A tyrosine on one helix of arginine decarboxylase, from Enterobacteriaceae, marked the site for this 81-residue, three-helix minibinder. Beside it ran a hydrophobic strip that led toward a patch of charged side chains.

The target sequence: MMKVLIVESEFLHQDTWVGNAVERLADALSQQNITVIKSTSFDDGYAILSANEAIDCLMFSYQMEQPDEHLSVRQLIGKLHERQQNVPVFLLGDREKATASLDRDLLELVDEFAWILEDTADFIAGRAVAAMTRYRQQLLPPLFNALMKYSDIHEYSWAGAWTPGRRRLH

The starting binder: MTEEDFEMMREKLERMLDEVYELLDELKAKGGKATKEERREFKRNVMRAQRSYMNYSSKLYRAGKDKEAEELYNEISALKP

Structure prediction before any mutation:
Amino acid sequence: MMKVLIVESEFLHQDTWVGNAVERLADALSQQNITVIKSTSFDDGYAILSANEAIDCLMFSYQMEQPDEHLSVRQLIGKLHERQQNVPVFLLGDREKATASLDRDLLELVDEFAWILEDTADFIAGRAVAAMTRYRQQLLPPLFNALMKYSDIHEYSWAGAWTPGRRRLH
Amino acid sequence: MTEEDFEMMREKLERMLDEVYELLDELKAKGGKATKEERREFKRNVMRAQRSYMNYSSKLYRAGKDKEAEELYNEISALKP
């Protein structure tokens, strides 16, 4: 079962437009038989990923509401990619809070962008399913696995010979 | 993303692959004499290249450039160690 982590501070504020929109997004994902993990802060999201929770997609809001939000986002994405390199990252934008201060290096870590208020929940969920499907089933060119075998110290042990047919994870 | 941005991402991947192949040639020449640190350096560079590919492929798909992403996969898949 696919899992999506959504980091949005307004999950607790269902009396706001963004809070309602993100709940509709979570509902649309759940209708696609996707488990939604709701997080209201980057610290909580980081703790979830640090507990080895495997996810298939990360979604977050970046609104520069706190001075250190840029660093929190980098830490969250970094924690994710320590263990799960094939996981798409969505930035959920709000036109009224524009992302003009979002630096280019951070944008290079984001794979998809959606407008949380202007795009429909079904549209965003559909893009997420497509991205997760593509990434989860993305065929890495066989070159990379073949190259990793040359890094395996067990295949070049001074004490032993190559053992044909032995399976290795890089 | 502009076409210049995609070209820069392609050039970055090509440079990373060139470095990987240079290090691979060194490992092949040394065989069992390659040190543990030399193998770790090689592994780090392969992982860099792999992530560069994934970021480039991902951004091609996000831009609606599905054919270009498929062609990239085929180009890299034709390469051998």

That tyrosine, the target's Y150, met binder residues L24, K28, F42 and P81, while the binder's second helix lay along the target's M148, L147, F144 and L140. All structures and binding outcomes here were predicted by computer, and none was measured. Each candidate was compared with the parent sequence, the best design up to that point.

The first substitution, L79R in the binder's tail, was predicted to be harmless. Arginine leaned on the target's L143 as leucine had, perhaps using its long hydrocarbon stem. The binder shifted and its S77 met the target's P142, but with no net benefit, L79 stayed.

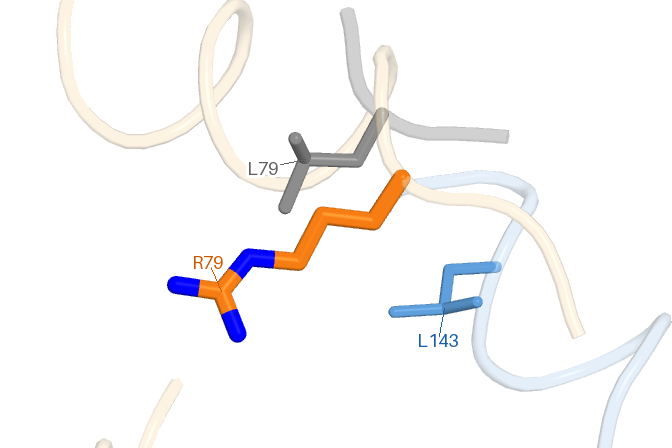
L79R beside the target's L143, with the old side chain in gray, the new one in orange and the target in blue. Throughout, dashed lines are the polar contacts of just the one model drawn; some don't hold up in repeat predictions, and the text doesn't count them.

With L79V, the binder was predicted to bind more weakly. The model could no longer place it reliably. Valine is short and branches near the backbone, so it may have lacked the reach toward the target's L143 that leucine and arginine shared.

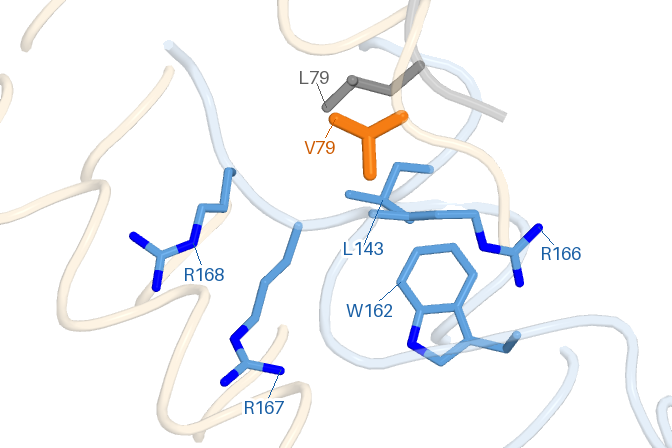
L79V with target residues L143, W162 and R166 to R168.

L27V and F42D together were expected to hurt. L27, in the first helix, had only grazed the target's Y150, whereas F42, in the second, had rested against L147, Y150 and S151. No dependable binding arrangement emerged. A carboxylate on that greasy surface was the likelier culprit, though neither substitution was tried alone.

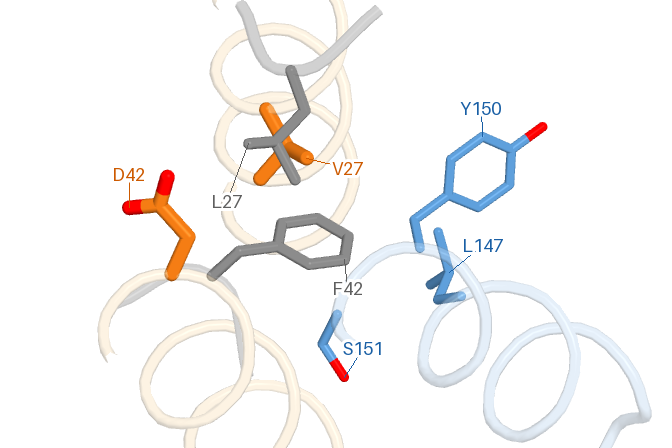
F42D and L27V laid onto the earlier pose, with target residues L147, Y150 and S151.

Y73Q, in the third helix, was expected to reduce affinity. The tyrosine had covered the target's L139 and P141, and without it the binder's position became uncertain. Aromatic rings stack well on proline, a fit that glutamine probably could not reproduce.

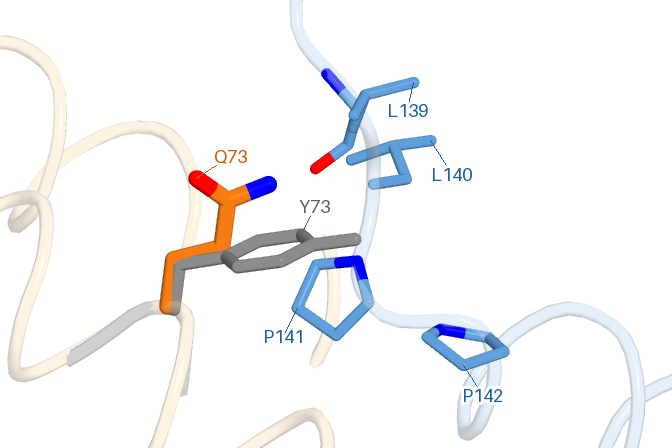
Y73Q laid onto the earlier pose, with target residues L139 to P142.

One turn along, S77I was predicted to be harmful. Serine had just brushed the target's P141 and P142, and the isoleucine version yielded no trustworthy complex. Crowding was possible, but such faint contacts did not settle the cause.

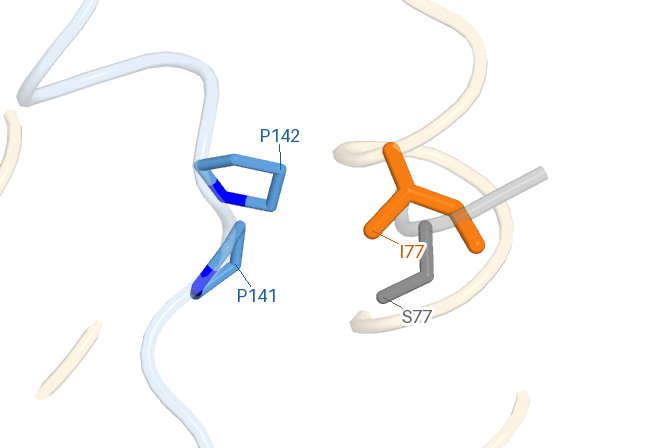
S77I next to the target's P141 and P142.

R62A, in the second helix, was predicted to bind more tightly and became the parent sequence. Arginine had scarcely reached the target's E112, and alanine scarcely reached R134, so direct contacts explained little. Removing a positive charge near that target arginine may have helped.

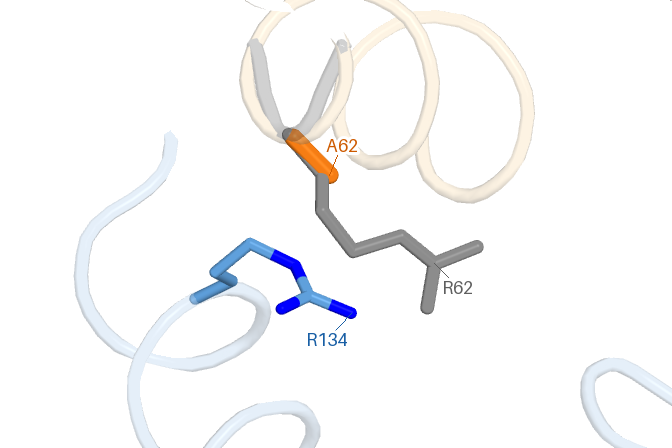
R62A near the target's R134, with the old binder laid onto the new pose.

S57N, on the same helix, was expected to enhance affinity. Where serine had hardly met the target's Q138, asparagine lay against it and formed a hydrogen bond. Amides can both donate and accept such bonds, and the extra length plausibly closed the gap. N57 was carried forward.

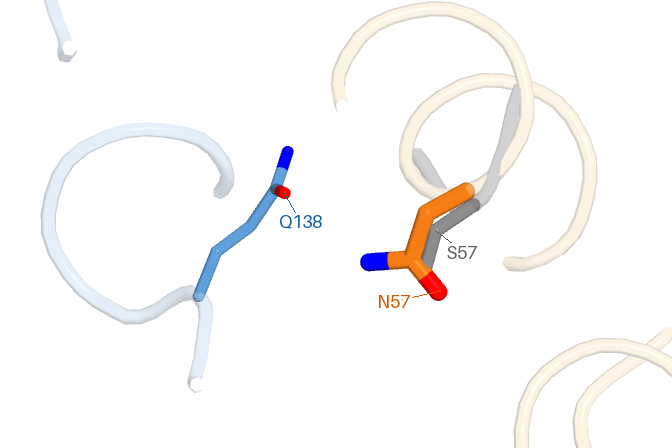
S57N alongside the target's Q138.

The candidate with N55K was predicted to bind much more tightly. Asparagine had only skimmed the target's D111 and Y135, but lysine settled against D111 and hydrogen-bonded to the backbone of V110. The binder's K59 also gained a salt bridge with the target's E112. A long, positive side chain seemed to suit this acidic patch, outweighing the loss of the binder's M47 contact with target H81 and its Q50 hydrogen bond to target Q85. K55 joined the parent sequence.

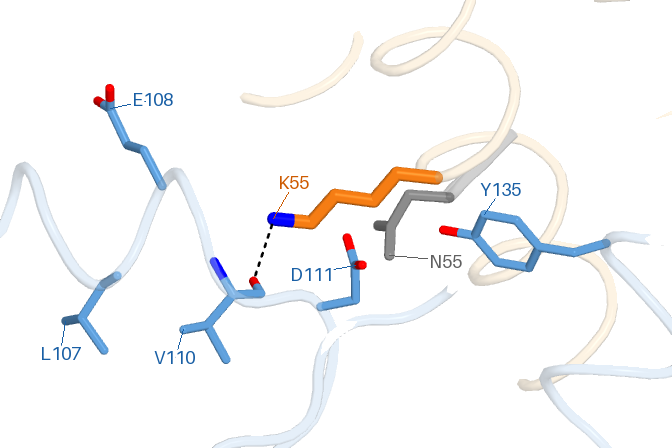
N55K among target residues L107, E108, V110, D111 and Y135.

R51K, also in the second helix, was expected to hurt badly. Arginine had lain against the target's H81 and hydrogen-bonded to it, while lysine found no lasting partner. The binder's N57 and S58 also lost contacts with the target's Q138, R134 and Y135. Charge alone was evidently insufficient, suggesting that arginine's reach and flat, bond-donating tip mattered.

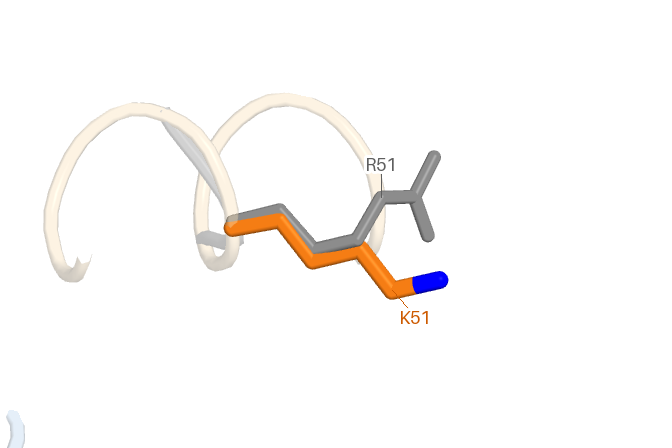
R51K with the old binder laid onto the new pose and no target residue close enough to draw.

A large drop in affinity was predicted for M47E. Glutamate still touched the target's M148, as methionine had, but farther along the helix N57 stopped packing against the target's Q138 and S58 lost its backbone hydrogen bond to R134. A charge at the hydrophobic strip may have unsettled the whole helix.

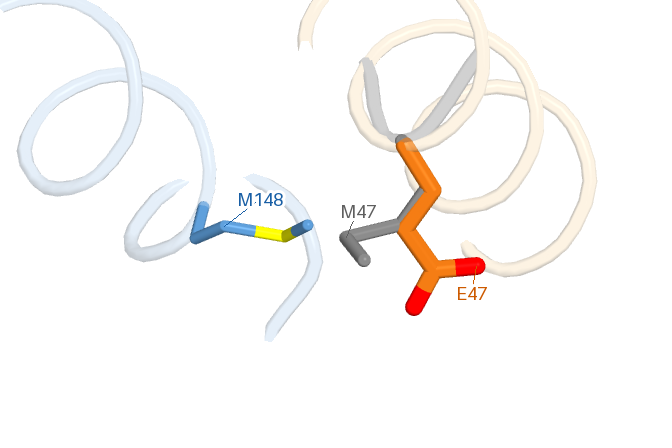
M47E beside the target's M148, with the old binder laid onto the new pose.

Restoring arginine with A62R was predicted to be very harmful. Unlike the nearly idle alanine, it formed a salt bridge with the target's E112, and the binder's R51 gained a hydrogen bond to the backbone of target L109. However, R62 pressed against the target's R134 and approached R127, both also positive, while N57 and S58 lost contacts. Repulsion plausibly cost more than the new bonds returned, so A62 remained.

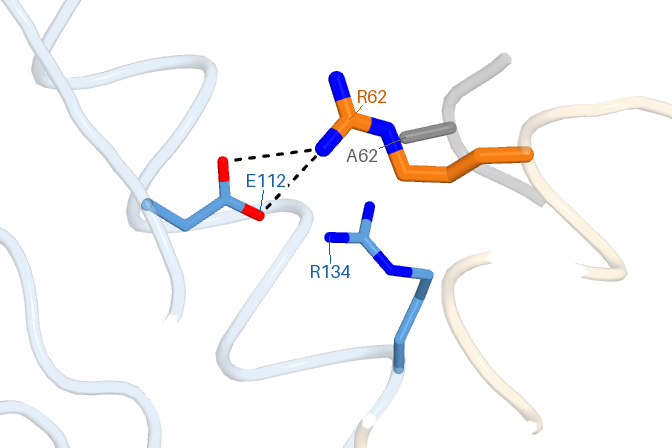
A62R with the target's E112 and R134.

S58W was expected to reduce affinity sharply. This second-helix serine had hydrogen-bonded to the target's R134 through both backbone and side chain, and had touched Y135. Tryptophan gave up those bonds for one to E112 and spread across A130, A131, R134 and Y135. The broader contact did not translate into better predicted binding.

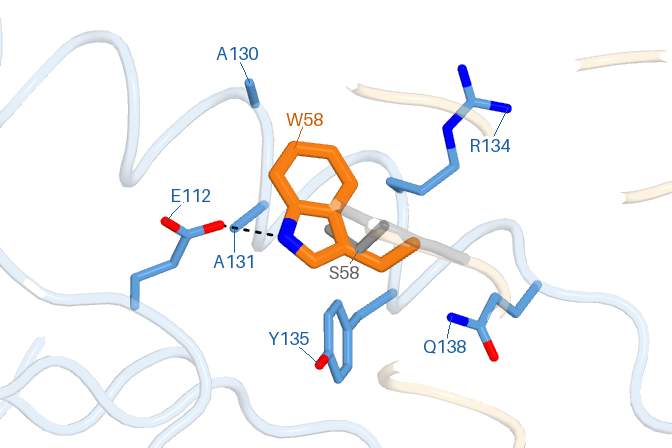
S58W among target residues E112, A130, A131, R134 and Y135.

S58Y left predicted binding about the same, and serine was retained. Tyrosine likewise traded the bonds to the target's R134 for one to E112, touching D111, A131, R134 and Y135, while the binder's K59 lost its salt bridge. The contacts did not explain why it fared better than tryptophan, though its smaller ring may have fitted more easily.

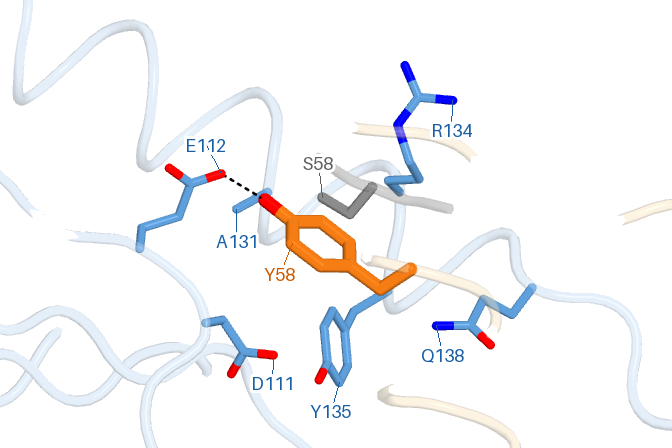
S58Y among target residues D111, E112, A131, R134 and Y135.

The pair L24V and K80E was predicted to be helpful, and both entered the parent sequence. In the first helix, valine preserved leucine's contact with the target's Y150. In the tail, lysine had barely reached the target's L143, whereas glutamate met G165 and made a backbone-to-backbone hydrogen bond with R166. The binder's P81 let go of target A146, but its R10 reached target L169, and its Y21 and D25 engaged target R167, the latter through a salt bridge. Swapping a positive charge for a negative one might have suited this arginine-rich loop, although neither substitution could be credited alone.

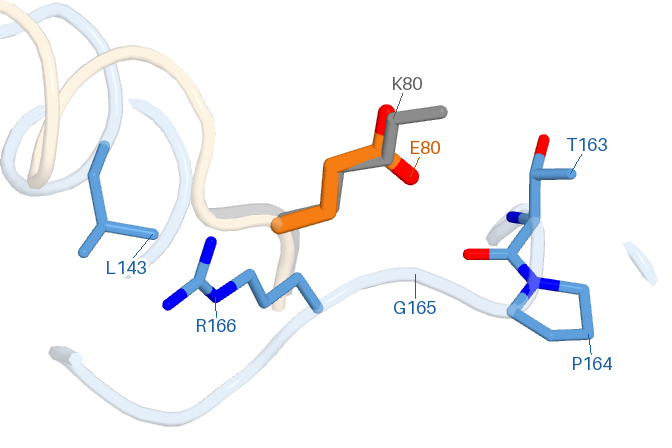
K80E with target residues L143 and T163 to R166, the old binder laid onto the new pose.

K59N, back in the second helix, was expected neither to help nor to hurt. Lysine's salt bridge with the target's E112 and hydrogen bond to the D111 backbone gave way to a glancing touch on D111. The binder's K55 gained a bond to the backbone of target L107, which may have compensated. The parent sequence kept K59.

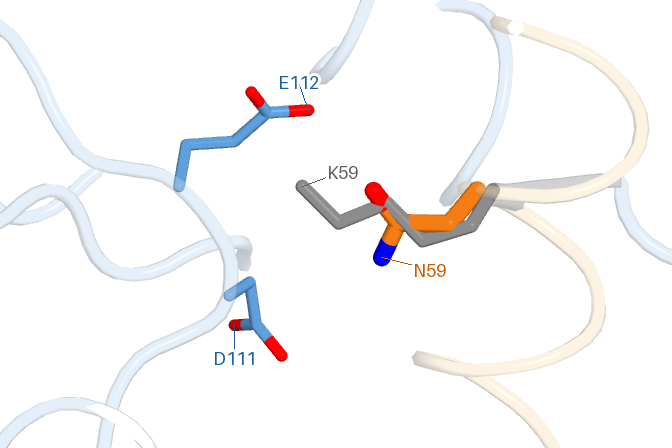
K59N near the target's D111 and E112.

With P81V at its very end, the binder was predicted to bind far more weakly. Proline had nestled among the target's L143, L147, Y150 and W162, and with valine the model found no convincing placement. Both are hydrophobic, so proline's compact ring and constrained backbone were probably what counted.

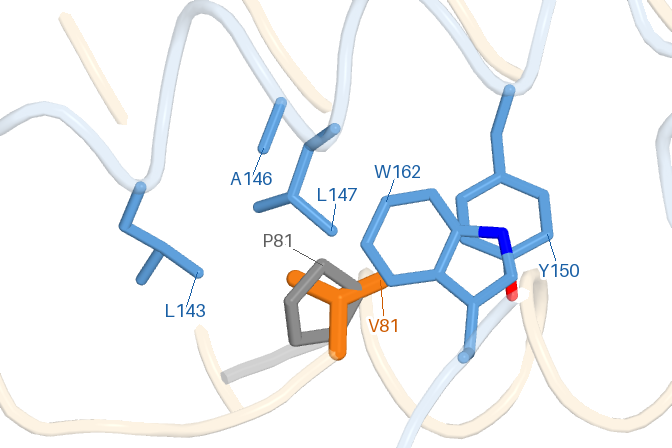
P81V laid onto the earlier pose, with target residues L143, A146, L147, Y150 and W162.

The best design carried L24V, N55K, S57N, R62A and K80E. It had a confidently modelled interface and was predicted to bind much more tightly than the starting binder.

The final sequence: MTEEDFEMMREKLERMLDEVYELVDELKAKGGKATKEERREFKRNVMRAQRSYMKYNSKLYAAGKDKEAEELYNEISALEP

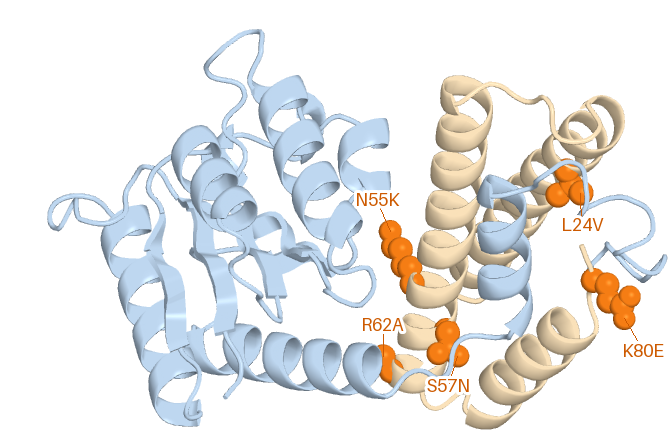
The final complex, with the target in pale blue, the binder in pale orange and the substituted side chains as orange spheres.

For this target, the predictions favored a hydrophobic center with well-matched polar edges. At the center, that meant the binder's F42 against target L147 and Y150, M47 against M148, and Y73 over L139 and P141. The binder's tail did best with a long side chain at 79 and proline at 81, and E80, introduced with V24, lay along the target's arginine-rich loop.

Along the binder's second helix, the predictions favored arginine at 51 for the target's H81, lysine at 55 for D111, asparagine at 57 for Q138, and alanine at 62 near R134. Binder position 58 accepted serine or tyrosine, and 59 lysine or asparagine. They argued against acidic side chains on the hydrophobic strip, glutamine at 73, lysine at 51, arginine at 62, tryptophan at 58, and branching close to the backbone at 77, 79 or 81.